# Minibinder variants against a thioredoxin-dependent peroxiredoxin

The target was a thioredoxin-dependent peroxiredoxin, an enzyme that reduces peroxides. The site combined a loop running into the start of a helix with neighboring strands that carried aromatic and basic side chains.

Target sequence: MTHLKEGDKAPDINAEDQNGNPIKLSDFKGKKVVLYFYPKDDTPGCTAEACNFRDNYQDLKDKGFELIGVSADTAAKHQKFATKYDLPFALIPDTEKEVIEAYGVWGLKKFMGREYDGIHRETFVIDEEGKIAKIYLKVKTKEATEQILADFS

Starting minibinder, 89 residues: GNETVDKVEAVKDIVKEALRKGIVSKRIADSFLYRLNKIGRLAKKDSKRALRLLKKVAKPLARVLDIKSPGNDEHMKFLQDAIDWMNSL

Predicted structure:
Amino acid sequence: MTHLKEGDKAPDINAEDQNGNPIKLSDFKGKKVVLYFYPKDDTPGCTAEACNFRDNYQDLKDKGFELIGVSADTAAKHQKFATKYDLPFALIPDTEKEVIEAYGVWGLKKFMGREYDGIHRETFVIDEEGKIAKIYLKVKTKEATEQILADFS
Amino acid sequence: GNETVDKVEAVKDIVKEALRKGIVSKRIADSFLYRLNKIGRLAKKDSKRALRLLKKVAKPLARVLDIKSPGNDEHMKFLQDAIDWMNSL
Repeated sequence: MTHLKEGDKAPDINAEDQNGNPIKLSDFKGKKVVLYFYPKDDTPGCTAEACNFRDNYQDLKDKGFELIGVSADTAAKHQKFATKYDLPFALIPDTEKEVIEAYGVWGLKKFMGREYDGIHRETFVIDEEGKIAKIYLKVKTKEATEQILADFS
Repeated sequence: GNETVDKVEAVKDIVKEALRKGIVSKRIADSFLYRLNKIGRLAKKDSKRALRLLKKVAKPLARVLDIKSPGNDEHMKFLQDAIDWMNSL
């Protein structure tokens, strides 16, 4: 669904996390970034994905990954979500869909013969130089970390 | 057609498919379908109120669909997609 391809320069990010801390993609040079997009806070699939990343957060950090989640929920909703599930990573409140659209994850979805617009659950690994190393169009929510680490030594 | 009626029918289709897949019991499916049928009739007369009620049914339905147990990949994909669609309401 995204127009982006592996090898592309990752679209820039200049945003804030749920606590108002600045998030700039350029600040992550020298580390891999897992940038994952999900439809909505505190829904069962999105919670399973976030909790999988939480449970593996230290392993990801030890292996040189940073982790950033993105949805269109407000900062207040992200704060509630992070507090409720003890999420230790940044969540971007992309309420105007600037990052969502830049990564090409907003678009037409189909379900049981019905069409609607929404966020495609897609995950990007951005390498140490700011290029897209891997794109996951089909995310395994309960095994999201395992899915990524299988592709990285 | 009536957009809210179409949305009610979509949620009913989700319940029926969940029953067919064995994700929900007949008792649970019948309880949701009863509420959804009432909302569908209301949608023909007051679509705004019907849509608000539909959203109130979709939330507990989404929780039931996310049973957090290991399912096969087909069931997990169905659950994810159904919940994502219901959240787009």

All structures and binding outcomes here were computed, not measured. Each mutant was made from, and compared with, the best design so far, called the template.

## 1. A10W

A10W was predicted to be tolerated, with no clear gain, and the template stayed as it was. In binder helix 1, Ala10 had rested against target Arg114, and tryptophan also reached target Phe111 and Tyr116. Binder Trp85 lost Phe111 and binder Ser88 lost Tyr116, so the new ring may simply have traded one set of contacts for another.

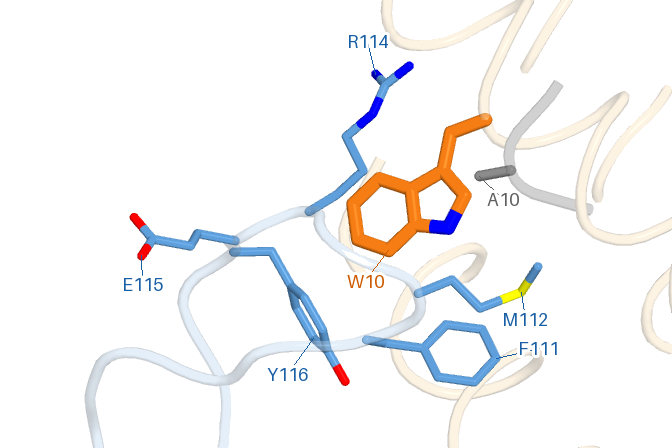
A10W beside target Phe111, Arg114 and Tyr116, with the old side chain gray, the new one orange and target residues blue. Throughout, dashed lines are the polar contacts of just the one model drawn; the text goes by what most predictions agree on, which may be fewer bonds.

## 2. E9D

E9D was computed to be neutral and was not kept. Glutamate and the shorter aspartate both only grazed target Arg114 from helix 1. Binder Ser69 and Met76 picked up target Pro44 and Gly45, respectively, without evident benefit.

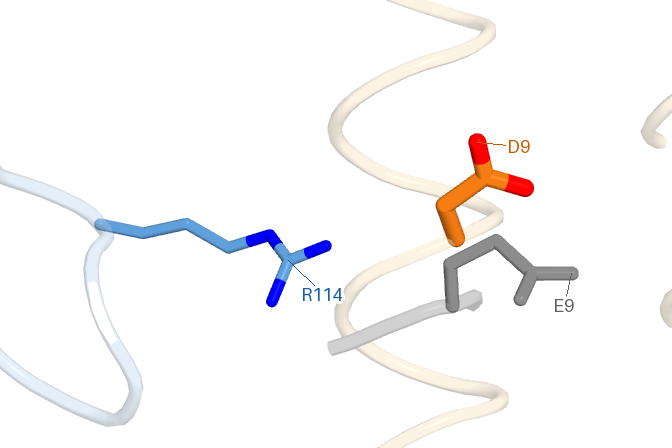
E9D with target Arg114.

## 3. E17M

The helix 1 replacement E17M was predicted to be harmless but no improvement, and was set aside. Methionine settled against target Met112, which glutamate had hardly reached. Two nonpolar side chains make a reasonable pair, but this contact apparently added little.

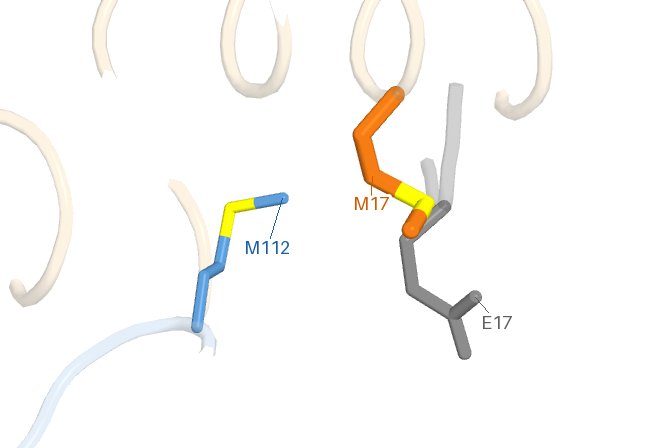
E17M with target Met112.

## 4. D13F + D84V

D13F + D84V was a poorer predicted binder than the template. Binder Asp13 in helix 1 had formed a salt bridge with target Arg114, while Asp84 in helix 4 had paired with target Lys109 and touched Pro39. In a shifted pose, phenylalanine lay against target Met112 and valine against target Tyr116. Losing both charge pairs probably outweighed the new contacts, including a salt bridge from binder Asp6 to Arg114, though neither replacement was tested alone.

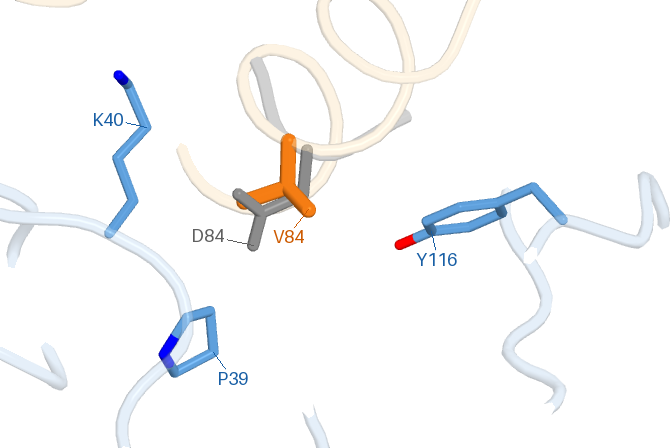
D84V with target Pro39, Lys40 and Tyr116, the old binder superimposed on the new pose.

## 5. E9N

E9N was predicted to be tolerated, ranking level with the template, which was retained. Asparagine removed the charge and, like glutamate, only skimmed target Arg114. Together with E9D, this suggested that binder position 9 contributed little.

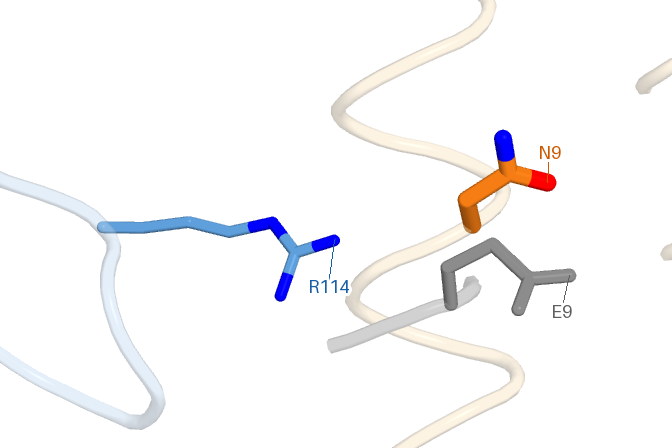
E9N with target Arg114.

## 6. D81M + N87W

The helix 4 pair D81M + N87W was computed to be unfavorable and was dropped. Binder position 81 still met target Phe111, and position 87 still met target Lys40. The larger, more hydrophobic side chains found no new partners, and the contacts did not explain the decline.

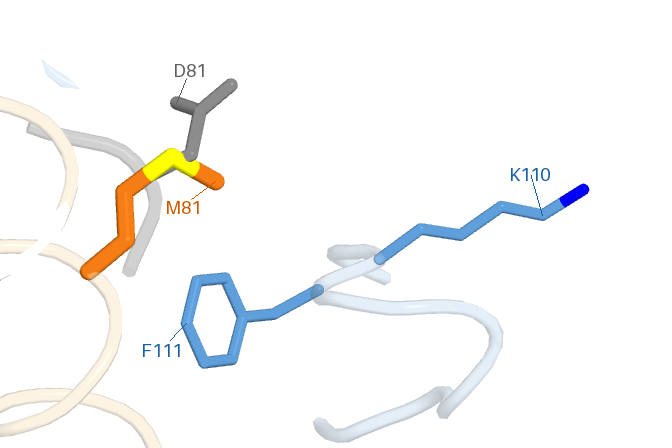
D81M with target Lys110 and Phe111.

## 7. Q80W + I83W

Q80W + I83W, also in helix 4, was predicted to be harmful. Binder Gln80 had only brushed target Arg121, whereas Trp80 lay on target Gly45. Trp83 kept isoleucine's contact with target Pro44 and added Thr43, and binder Asp84 gained a hydrogen bond to target Tyr116. Despite these additions, two bulky rings may have fitted poorly where the target loop entered its helix.

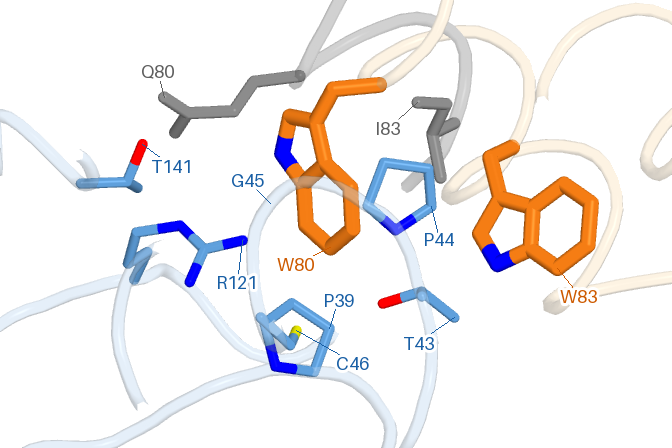
Q80W + I83W with target Thr43, Pro44, Gly45 and Arg121.

## 8. D66F

D66F was predicted to be advantageous and became the template. In binder helix 3, Asp66 had contacted only target Pro44, while phenylalanine spread across Asp42, Thr43 and Pro44. Aromatic rings stack well on proline, and removing a negative charge near target Asp42 may also have helped. Elsewhere, the backbone of binder Gly71 gained a hydrogen bond to target Lys142, and binder Met76 reached target Gly45 and Ala48.

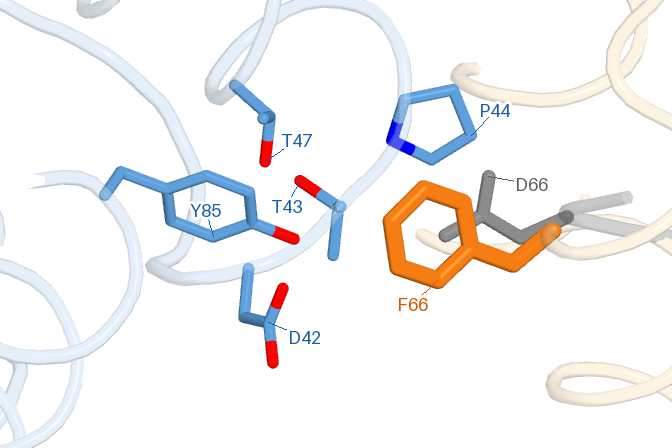
D66F with target Asp42, Thr43, Pro44, Thr47 and Tyr85, the old binder superimposed on the new pose.

## 9. Q80V

Q80V was predicted to be severely damaging. In the new template, binder Gln80 had hydrogen-bonded to target Thr43 and to the backbone of Gly45 and Cys46. Valine, short and nonpolar, could make none of these bonds and merely grazed target Arg121. Binder Phe66 also lost Asp42 and Thr43, and the Gly71 bond disappeared, suggesting that glutamine had held this whole region in place.

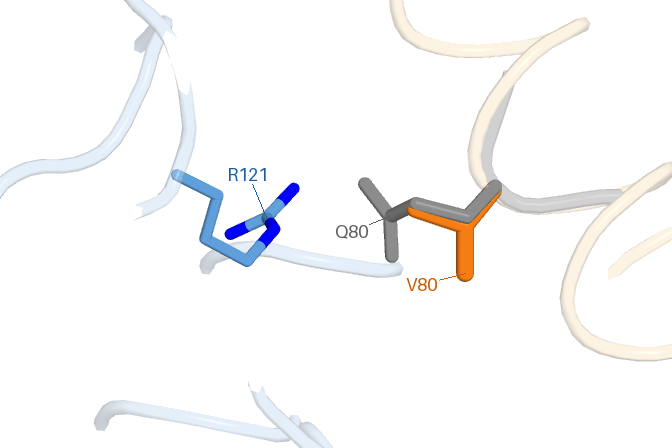
Q80V with target Arg121, the old binder superimposed on the new pose.

## 10. E17M

On the D66F template, E17M was again computed to be neutral and was not adopted. Methionine once more turned a marginal contact with target Met112 into a closer one. Binder Ser69 gained target Pro44, but binder Arg63 approached the like-charged target Lys84, and binder Gly71 and Met76 lost target Lys142 and Ala48, respectively.

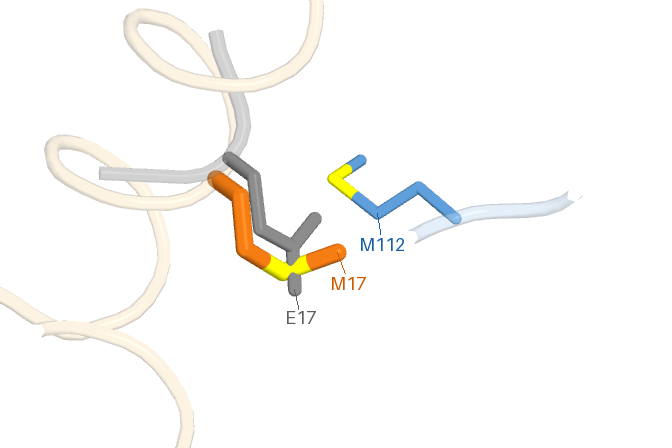
E17M beside target Met112.

## 11. Q80R

Q80R gave a far poorer predicted binder. Arginine lost glutamine's hydrogen bonds to target Thr43, Gly45 and Cys46 and scarcely reached target Thr141. Binder Phe66 and Gly71 lost the same contacts as with valine. Polarity alone seemed insufficient: backbone NH groups at the start of a helix favor an acceptor, which glutamine's side chain offers and arginine's does not.

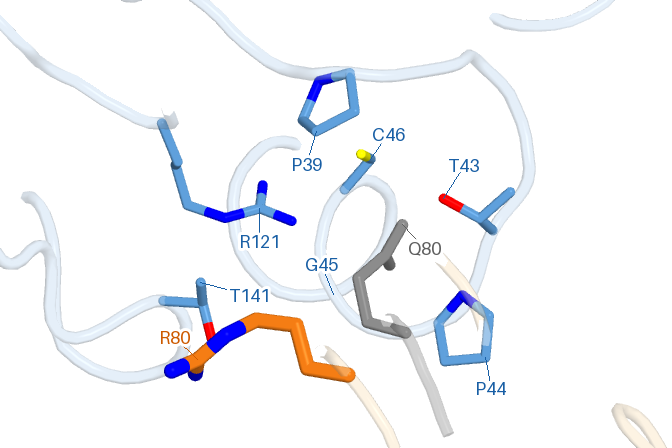
Q80R with target Thr43, Gly45, Cys46, Arg121 and Thr141.

## 12. A10G

A10G was computed to be favorable and joined D66F in the template. Removing the methyl group left binder position 10 in only faint contact with target Arg114, while binder Asp13 gained target Met112. Glycine usually costs helix stability, but here the extra room may have let helix 1 settle better against the target.

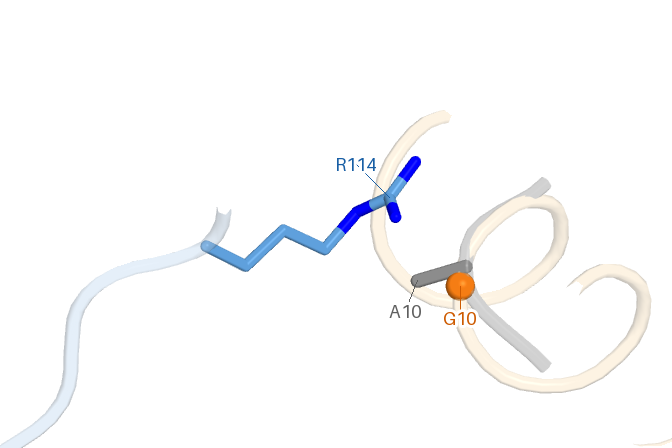
A10G with target Arg114.

## 13. M76I + Q80L

M76I + Q80L was computed to be strongly unfavorable. In helix 4, binder Met76 had covered target Pro44 and Gly45, but isoleucine made no lasting contact. Leucine gave up the Gln80 hydrogen bonds and only skimmed target Gly45 and Thr141. Binder Phe66 exchanged target Asp42 and Thr43 for Gly45, Ala48 and Lys142, and binder Asp73 lost its salt bridge to Lys142. Given Q80V and Q80R, losing glutamine could have been enough, so the share of M76I remained unknown.

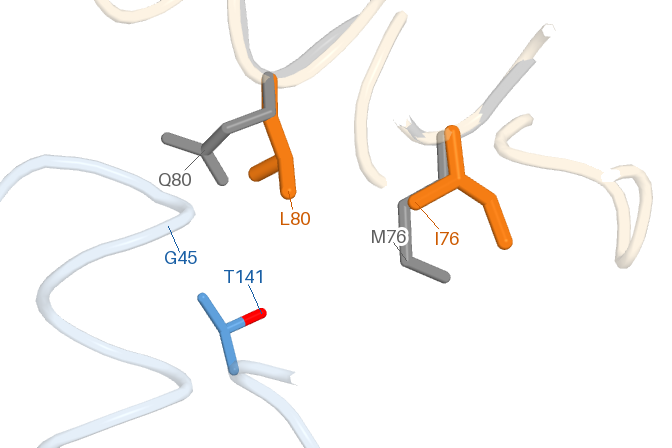
M76I + Q80L with target Gly45 and Thr141, the old binder superimposed on the new pose.

## 14. D73L + F78V

Another helix 4 pair, D73L + F78V, was predicted to be very harmful. Leucine abandoned the salt bridge with target Lys142 and found no stable partner, while valine hardly reached target Phe111, where the Phe78 ring had rested. Binder Glu17 also lost target Met112, and Gln80 lost its bond to target Cys46. The missing charge pair, the missing aromatic contact or both could have been responsible.

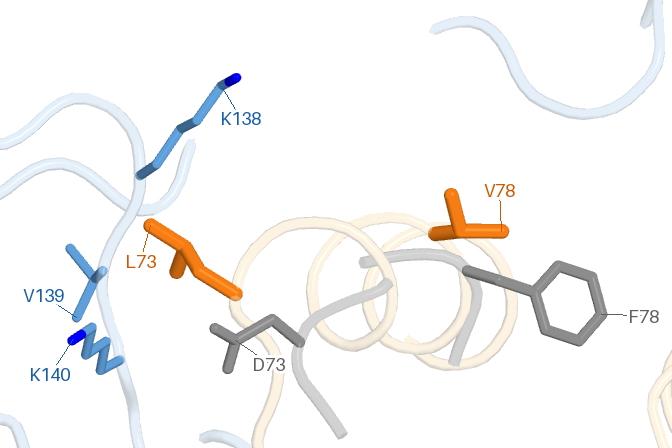
D73L + F78V with target Lys138, Val139 and Lys140.

## 15. P70Q + L79A

P70Q + L79A was predicted to be helpful, and both replacements were kept. Pro70, in a binder loop, had made no consistent contact, and glutamine just brushed target Pro44. In helix 4, Leu79 and Ala79 were both marginal to Pro44. Binder Asp13 lost target Met112, and Met76 and Gln80 stopped packing against target Gly45. These contacts did not account for the gain, and neither replacement could be credited alone.

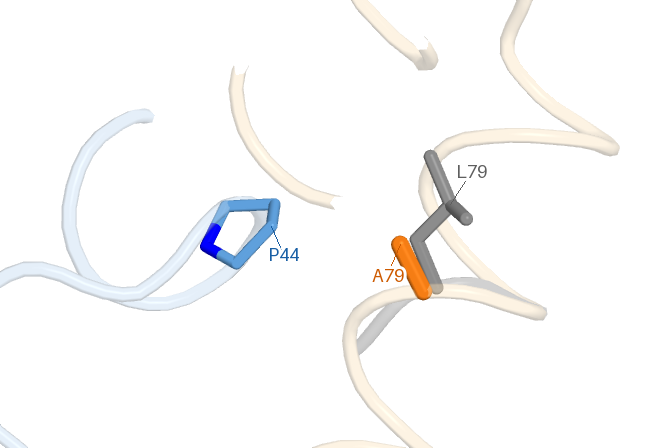
L79A with target Pro44.

## The best design

The final template, A10G + D66F + P70Q + L79A, was a far better predicted binder than the starting design, and its interface was modelled with confidence.

Final sequence: GNETVDKVEGVKDIVKEALRKGIVSKRIADSFLYRLNKIGRLAKKDSKRALRLLKKVAKPLARVLFIKSQGNDEHMKFAQDAIDWMNSL

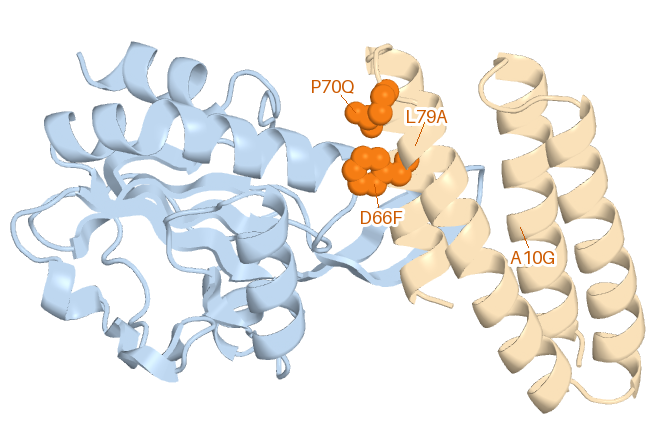
The final complex, with the target pale blue, the binder pale orange and side chains that differ from the start as orange spheres.

## What the predictions favored

Binder helix 4 carried most of the interface. The clearest preference was for glutamine at position 80, hydrogen-bonded to target Thr43 and the Gly45 and Cys46 backbone. Nearby, the predictions favored an aromatic ring at binder position 66 over target Asp42 to Pro44, with nonpolar Met76 and Ile83 also covering Pro44.

Target Phe111 formed a second hydrophobic center, surrounded by binder Ile14, Phe78, Ala82 and Trp85, and glycine did best of the residues tried at binder position 10. Acidic binder residues met the target's basic ones: Asp6 and Asp13 with Arg114, Asp73 with Lys142, and Asp84 with Lys109. Replacements at binder positions 9 and 17 made little difference.

The predictions argued most directly against replacing Gln80. On the evidence of double mutants only, they also disfavored trading salt-bridging aspartates for hydrophobic residues, shrinking Phe78 and adding bulk along the contact face of helix 4.